# Designing a minibinder against a DUF3301 domain-containing protein

The target is a DUF3301 domain-containing protein from Pseudomonadota.

Target sequence: MDSSVVVLILVVVAATWWYNGRHASELAKQWGGHACTKANVQFLDQTVSLLSLRLRRDDDGRMRVYRQYRFEYSYAGADRHSAQLSMLGGRLLWISEIDSPSPRST

Starting binder sequence: SPEEEEEFYELLLRLVAAVLRGIATDDPEEAISSIESLTEEAKERFGDSPEGREYLAIFTALAKLIEFFFLQ

Modelled complex:
Amino acid sequence: MDSSVVVLILVVVAATWWYNGRHASELAKQWGGHACTKANVQFLDQTVSLLSLRLRRDDDGRMRVYRQYRFEYSYAGADRHSAQLSMLGGRLLWISEIDSPSPRST
Amino acid sequence: SPEEEEEFYELLLRLVAAVLRGIATDDPEEAISSIESLTEEAKERFGDSPEGREYLAIFTALAKLIEFFFLQ
């Protein structure tokens, strides 16, 4: 097999992997941002980073890419708090509970 | 067999083009459709010889890997 063909195969696989990872990162930002808005805290979207990457089976038995992300949020702008979420393929599995500054009694 | 090797390279280039077009247009469903069509074409062109079966196996494995990433 010609070395140019091997390089081409590697490039296309890498491009497809990059595309999938970009989409997953965008979903993580959307879910993290929504959770922060719901809790009335400031989402620090530039802090979203991948913590874990695995292969797992979904409820139908199909192999999917499992991803766990870390993100940060702030109550007052100068403080920073860490949270996590995980997804399987394109589906949210769980996300950290974020305590709202005011909602407990009302 | 130089003929089978050239057919494999042609199909591989078309697979790459379909993937890159799907990425560029943000249209993974169209890309998957093109990849499946190319895989069926590979089944029709290869498989009569041990060398052809090897090309088909490589192409099919690559197509499945690409689809796995697109179907997430």

All structures and binding outcomes described here come from computational prediction, not from measurement.

## Round 1: Y to W at position 9, I to V at 23, I to L at 58, F to Y at 68

This mutant is predicted to bind far less avidly than the starting binder, which remains the working design. The variant has no reliable pose, so only the original contacts can be read. In the binder's first helix, Y9 rests on target V5, and I23 on target A15 and Y19. In its third helix, I58 grazes target M1, while F68 sits against target L55, M63, R64 and V65. A hydroxyl may suit that largely nonpolar patch poorly, though any of the substitutions could be responsible.

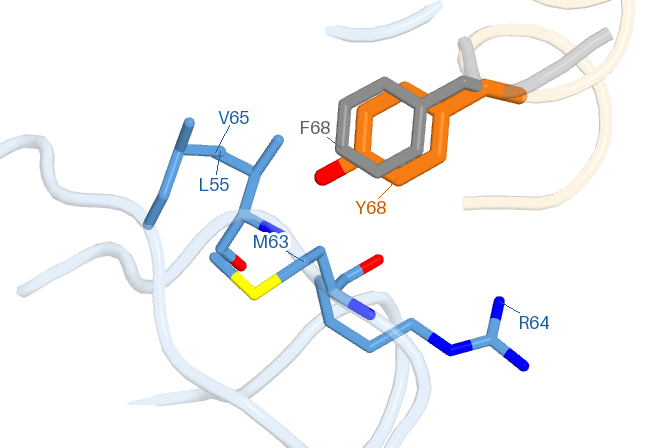
F to Y at binder position 68 beside target L55, M63, R64 and V65, with the old side chain gray, the new one orange and target residues blue. Only one of the repeated predictions is pictured each time, with dashes for its possible hydrogen bonds; a bond that most other predictions lack is treated as absent in the text.

## Round 2: L to V at position 12, V to I at 16, D to Q at 26, L to Q at 71

Together these substitutions are predicted to strongly disfavor complex formation, and they are dropped. Binder L12 normally meets target I9, and binder V16 meets target L8 and V12. Shortening one and enlarging the other could spoil the fit between helices. The loop residue D26 hydrogen-bonds to target Y19, and L71 uses its backbone to bond to target R64. Without a dependable pose, the fate of these contacts is unknown.

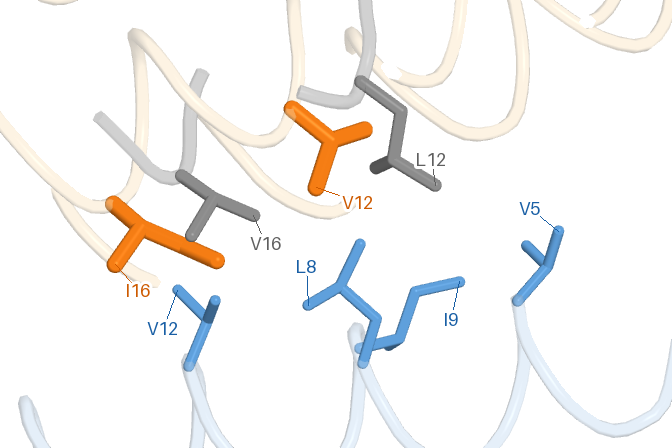
V to I at position 16 and L to V at 12, with target V5, L8, I9 and V12.

## Round 3: V to W at position 16, I to M at 23, L to F at 62, I to H at 66

One would expect this variant to bind much more weakly than the working design, which stands. The model cannot place it convincingly. Binder V16, L62 and I66 lie against target L8, I9 and V12, with I23 farther along the same target helix. Putting rings at the first three positions plausibly crowds this aliphatic surface.

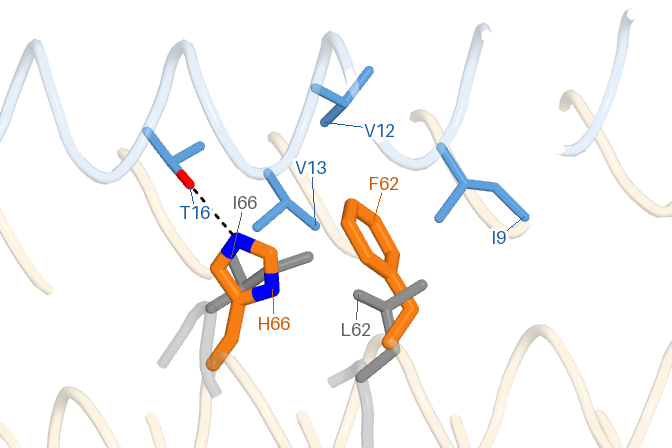
L to F at position 62 and I to H at 66, with target I9, V12, V13 and T16.

## Round 4: V to K at position 16, L to Y at 62, L to M at 71, Q to R at 72

From what the model says, this set likely diminishes binding, so it is not kept. No trustworthy pose emerges. Lysine brings a charge to where binder V16 touches nonpolar target L8 and V12, and tyrosine adds bulk near target I9. Arginine may also disturb the binder's tail, where Q72 nestles among target N20, R64, V65 and G89 and hydrogen-bonds to the backbones of V65 and G90.

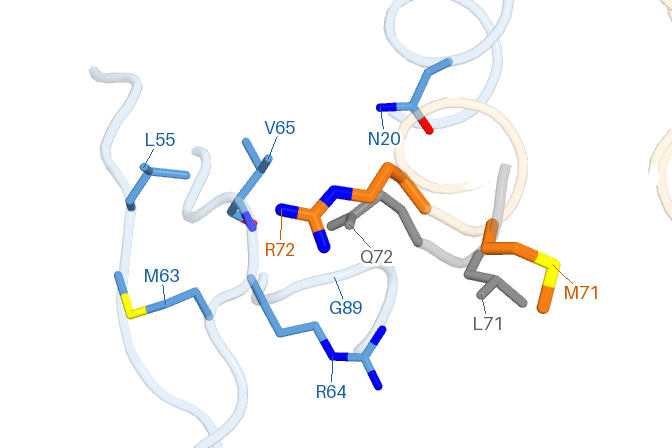
Q to R at position 72 and L to M at 71, with target N20, L55, M63, R64, V65 and G89.

## Round 5: L to I at position 12, I to V at 23, F to Y at 69, F to M at 70

When these substitutions are applied, predicted contact with the target weakens sharply, and the working design stays. Binder F69 ordinarily covers target T16 and W17, with a backbone hydrogen bond to N20, while F70 covers target T16 and Y19. Altering both rings, along with binder L12 and I23, may loosen packing along the target helix, but the pose is too uncertain to tell.

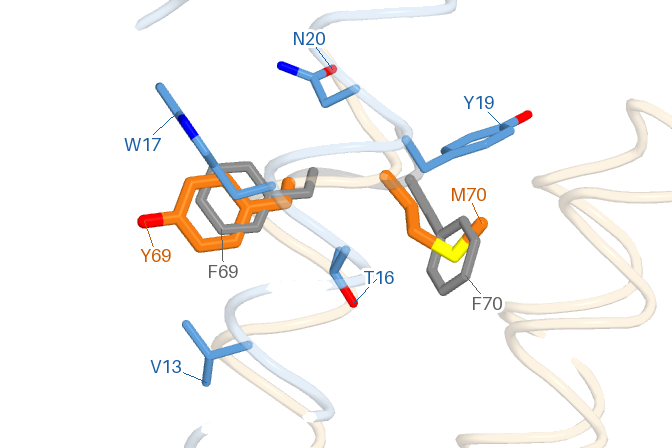
F to Y at position 69 and F to M at 70, with target V13, T16, W17, Y19 and N20.

## Round 6: L to I at position 13, V to S at 16, V to S at 19, A to K at 57

The predicted outcome is a gain of affinity, and this variant becomes the working design. Binder S16 keeps the valine's contacts with target L8 and V12, whereas S19 only skims target V12 and T16. Binder I13 reaches target V5, and K57 makes no lasting contact.

Neighboring contacts shift too. Binder L12 moves from target I9 to V5, L15 picks up I9, and Y9 gains D2, although the tail loses its hold on target R64. Smaller side chains may let the helices settle into a better fit, but no substitution is isolated.

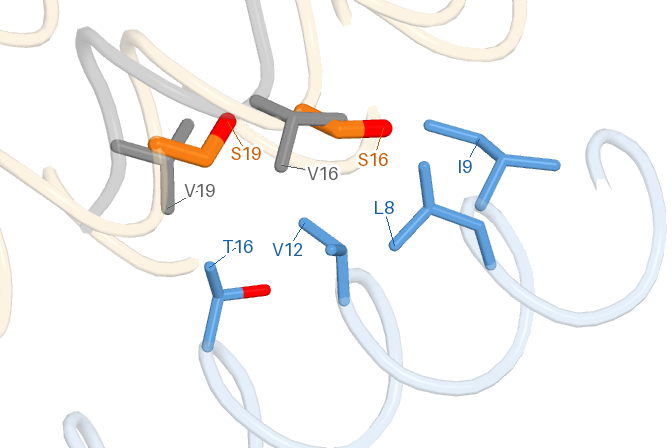
V to S at positions 16 and 19, with target L8, I9, V12 and T16.

## Round 7: L to Q at position 65, F to Q at 69

This mutant is predicted to bind about as well as the working design, and it is not adopted. Binder Q65 only brushes target V13, which leucine pressed against. Q69 still covers target T16 and W17 and hydrogen-bonds to N20. The tail regains target R64 while binder F70 loses T16, so gains and losses may cancel. Position 69 apparently does not require a ring.

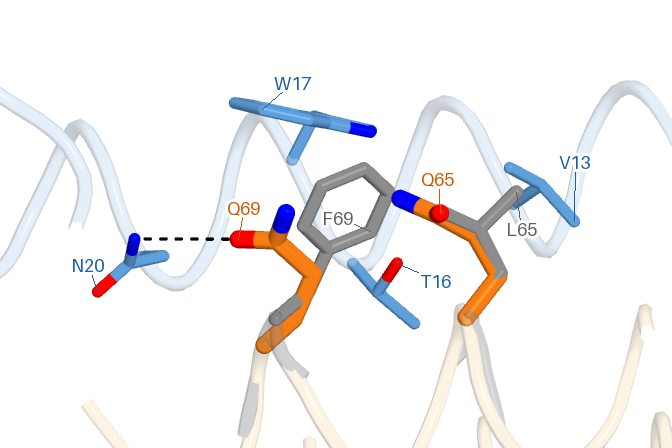
F to Q at position 69 and L to Q at 65, with target V13, T16, W17 and N20.

## Round 8: L to Y at position 15, S to L at 19

In the model, this pair strongly disfavors complex formation, leaving no credible pose, and it is discarded. Binder L15 rests on target I9, and S19 lies just within reach of target V12 and T16. Both replacements are larger and could push the helices apart.

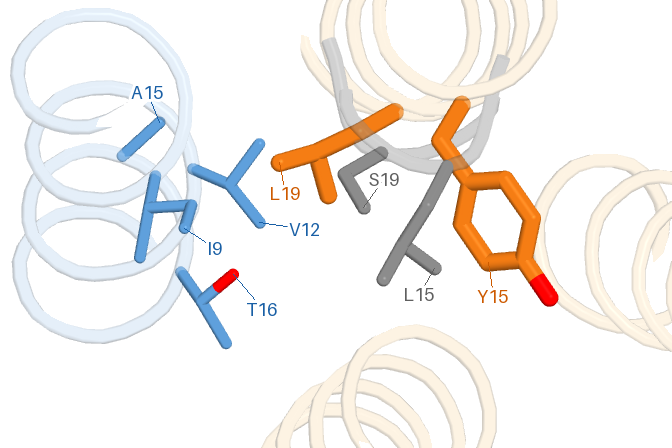
S to L at position 19 and L to Y at 15, with target I9, V12, A15 and T16.

## Round 9: E to M at position 5, L to R at 62, I to L at 66, F to L at 68

One would expect far weaker binding from this variant, so the working design is retained. Its placement is unresolved. Binder E5 only grazes target M1, but the other positions are well engaged. Arginine puts a charge beside target I9, leucine at 66 changes the shape presented to target V13 and T16, and leucine at 68 offers less surface to the target's strands. Each could contribute.

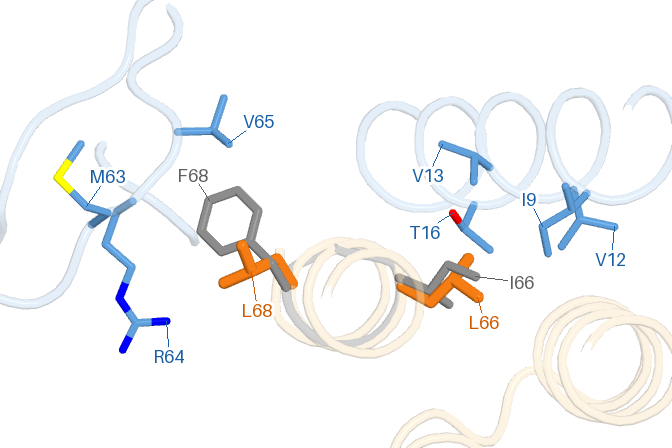
F to L at position 68 and I to L at 66, overlaid on the earlier design's pose, with target I9, V12, V13, T16, M63, R64 and V65.

## Round 10: L to W at position 12, S to L at 19, F to W at 68, F to E at 70

According to the model, these substitutions likely diminish binding greatly, and none is kept. Bulk increases opposite target V5, V12 and the strand patch, while a carboxylate replaces the binder ring lying on target T16 and Y19. Crowding and lost nonpolar packing are both plausible, with no reliable pose to distinguish them.

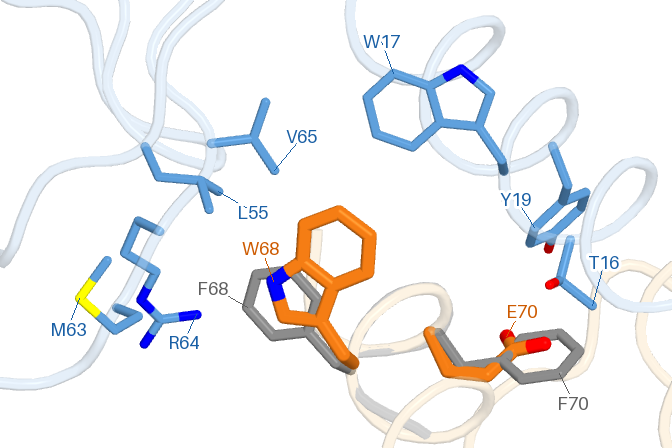
F to W at position 68 and F to E at 70, overlaid on the earlier design's pose, with target T16, W17, Y19, L55, M63, R64 and V65.

## Round 11: I to R at position 23, D to M at 26, F to L at 69, F to Y at 70

With this set applied, contact with the target is expected to weaken severely, and the working design stands. Binder I23, D26 and F70 all converge on target Y19, with F69 alongside on T16 and W17. Methionine cannot reproduce the aspartate's hydrogen bond, and arginine adds charge to a packed site. These explanations remain tentative because the variant has no settled pose.

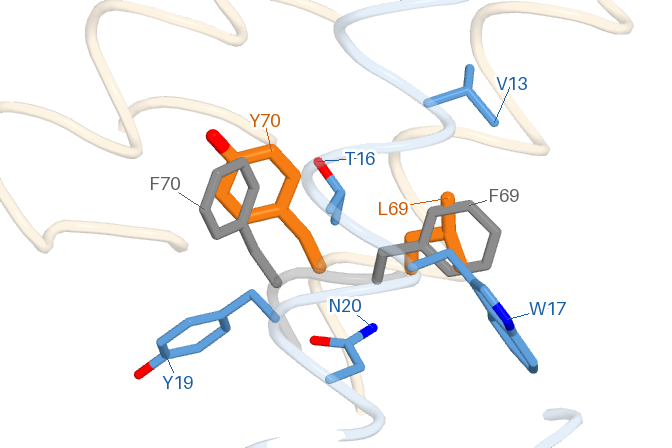
F to L at position 69 and F to Y at 70, with target V13, T16, W17, Y19 and N20.

## Round 12: Y to K at position 9, L to Q at 71

The prediction for this pair is a gain of affinity, and both substitutions enter the working design. Binder K9 preserves packing against target M1 and V5. Its positive charge may suit the nearby target D2, although no salt bridge appears in this pose. Binder Q71 restores the backbone hydrogen bond to target R64, and Q72 again engages R64 and the V65 backbone. Either end of the interface could account for the gain.

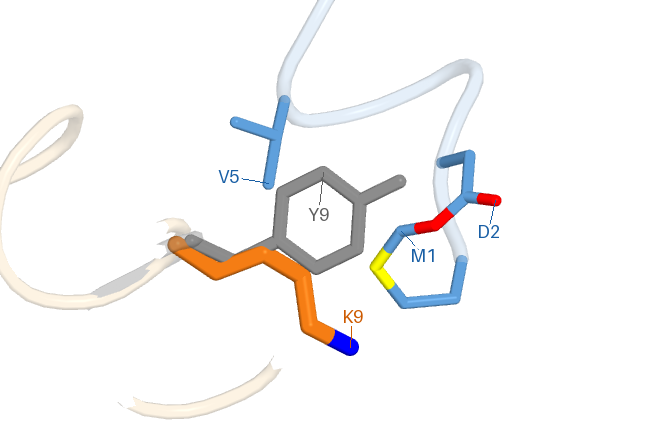
Y to K at position 9, with target M1, D2 and V5.

## Round 13: T to E at position 25, K to D at 64

This mutant is expected to bind much as the working design does, and it is set aside. Neither binder position touches the target consistently before or after, which probably explains why the added negative charge matters little.

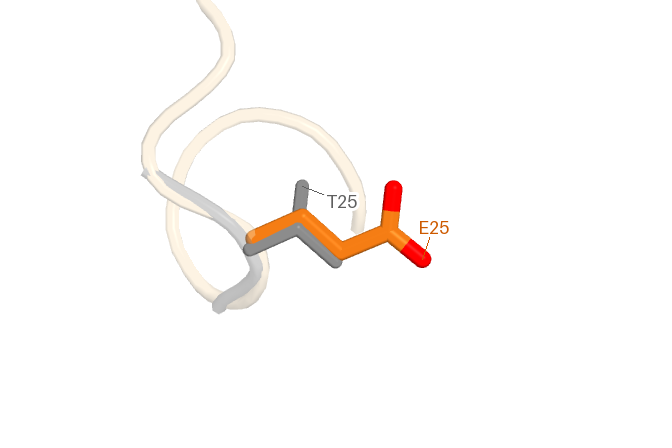
T to E at position 25, with no target residue close enough to be drawn.

## Round 14: K to F at position 9, P to V at 28, F to I at 69, F to L at 70

These substitutions are computed to disfavor complex formation heavily, so the working design is unchanged. The model finds no convincing pose. The binder loses its positive charge near target D2, a proline at the edge of target Y19, and both rings around target T16. Which loss matters cannot be determined here.

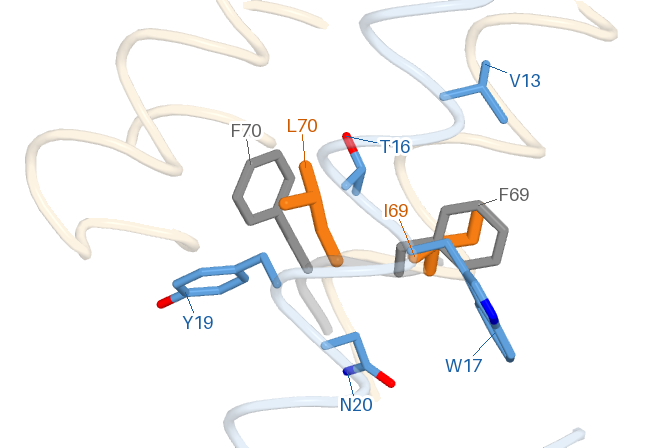
F to I at position 69 and F to L at 70, with target V13, T16, W17, Y19 and N20.

## Round 15: L to F at position 20, D to M at 26, L to V at 62, F to I at 68

One would expect this variant to bind far more weakly, and it is not carried forward. It cannot be positioned with confidence. Binder L20 grows against target V12, while L62 and F68 shrink against target I9 and the strands. Removing D26 also forfeits its hydrogen bonds to target Y19 and H23, so several contacts may suffer at once.

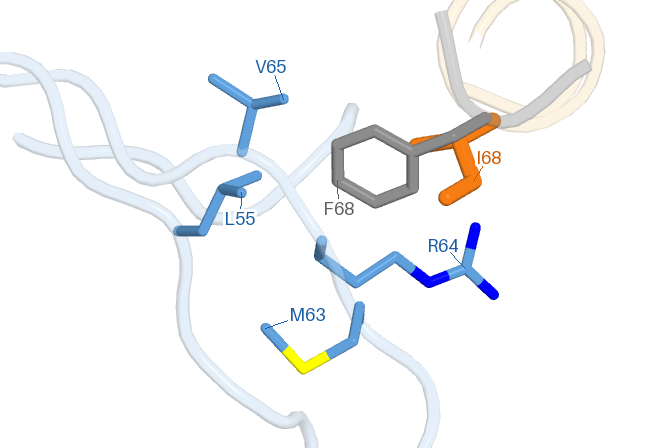
F to I at position 68, with target L55, M63, R64 and V65.

## Round 16: K to R at position 9, I to M at 23, D to E at 26, Q to R at 71

From what the model says, this set likely has little effect on binding, and the working design stays. Binder R9 forms a salt bridge with target D2, but E26 gives up the aspartate's hydrogen bonds and I66 loses target T16, perhaps offsetting it. Binder M23 retains target A15, T16 and Y19. R71 keeps the bond to target R64, as a backbone interaction can with different side chains.

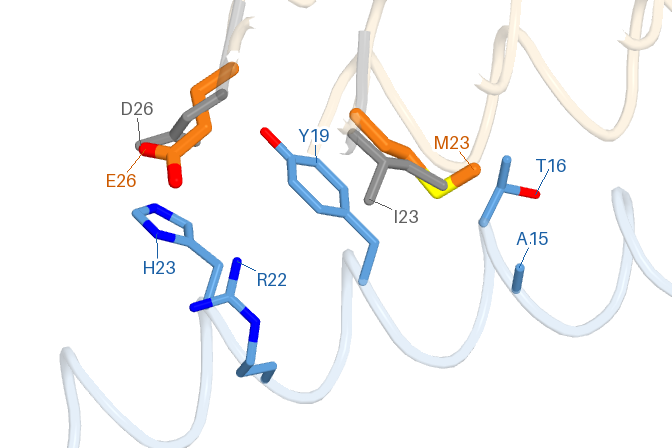
I to M at position 23 and D to E at 26, with target A15, T16, Y19, R22 and H23.

## Round 17: I to L at position 13, S to A at 16, F to L at 69, Q to L at 71

When these changes are made, modelled contact with the target weakens, and they are dropped. Binder L13, L69 and L71 keep their predecessors' contacts, but A16 loses target V12. Binder K9 also loses target M1, I66 loses T16, and L12 takes over I9 from L15. This partly reverses the shift of round 6, suggesting that the seating of the first helix matters.

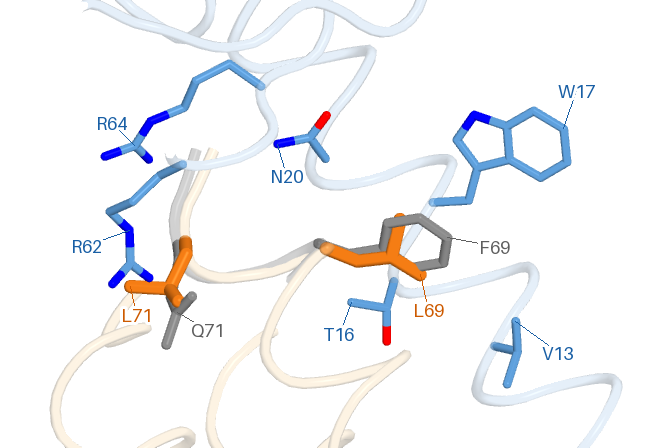
F to L at position 69 and Q to L at 71, with target V13, T16, W17, N20, R62 and R64.

## Round 18: L to F at position 12, I to M at 23, D to R at 27, F to Y at 69

The predicted outcome is a large loss of affinity, and the working design is retained. Binder F12 spans target V5 and I9, but L15 loses I9, S16 loses V12 and I66 loses V13, as though the ring props the helices apart. Binder Y69 lacks the backbone bond to target N20, and R27 leaves target Y19. M23 keeps its contacts and was tolerated in round 16, making it a less likely cause.

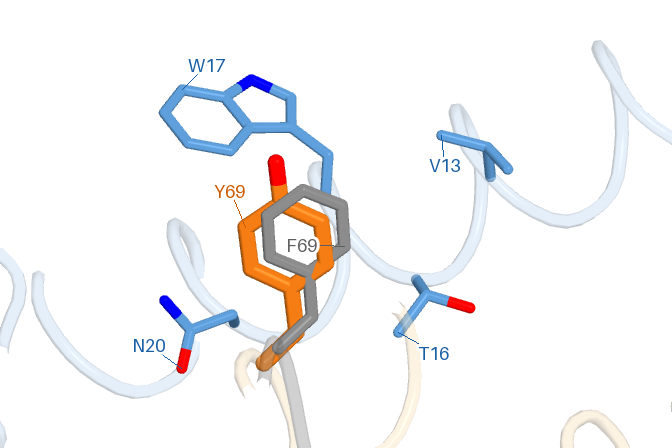
F to Y at position 69, with target V13, T16, W17 and N20.

## Round 19: E to A at position 4, I to V at 32, K to D at 64, F to I at 69

This mutant is predicted to bind more avidly than the working design and replaces it. Only binder I69 touches the target steadily. It keeps T16, W17 and the backbone bond to N20, and now packs against N20 too, while binder Q72 loses N20 and I66 loses T16. A compact, branched side chain may fit well here, but indirect effects of the other substitutions cannot be excluded. The same isoleucine appeared in round 14, so that loss probably depended on its companions.

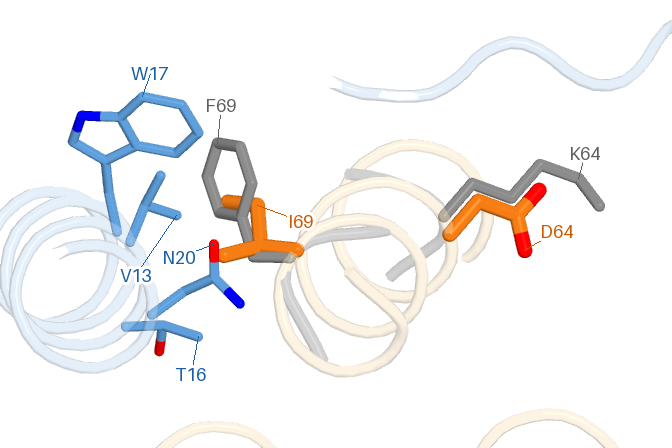
F to I at position 69 and K to D at 64, with target V13, T16, W17 and N20.

## The final design

The best design combines the substitutions of rounds 6, 12 and 19. It is predicted to bind far better than the start, with a confidently modelled interface in which binder K9 now forms a salt bridge with target D2.

Final binder sequence: SPEAEEEFKELLIRLSAASLRGIATDDPEEAVSSIESLTEEAKERFGDSPEGREYLKIFTALADLIEFIFQQ

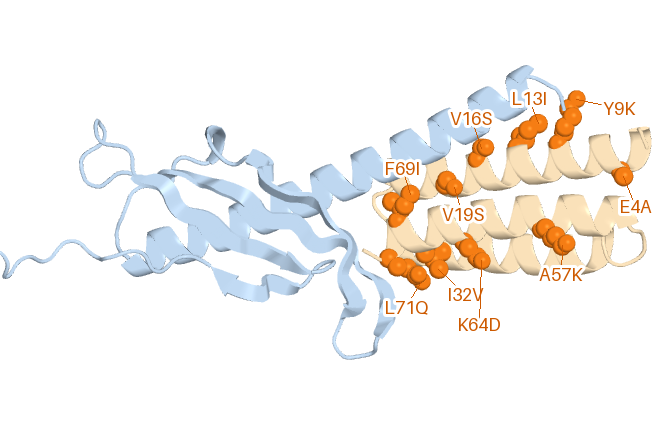
The final complex, with the target pale blue, the binder pale orange and side chains that differ from the start as orange spheres.

## What this target wants from a binder

The predictions favor close, uncrowded packing along the target helix from V5 to Y19. Binder positions 12, 15, 20, 23, 62 and 66 supply it with leucine and isoleucine, and methionine is tolerated at 23. Small serines are favored at 16 and 19. Variants that put rings or charges on this stretch consistently fare worse.

Phenylalanine is favored at binder position 68, against target L55, M63 and V65, and at 70, against target T16 and Y19. Every variant replacing either has much weaker predicted binding, though always alongside other substitutions. Position 69 is more flexible: isoleucine is in the best design and glutamine is tolerated, while leucine and tyrosine appear only in poorer variants.

At the edges, the predictions favor a positive residue at binder position 9 near target D2, a hydrogen-bonding aspartate at 26 for target Y19, and glutamines at 71 and 72, whose backbones bond to target R64 and G90. They argue against adding bulk between the helices or giving up the rings at 68 and 70.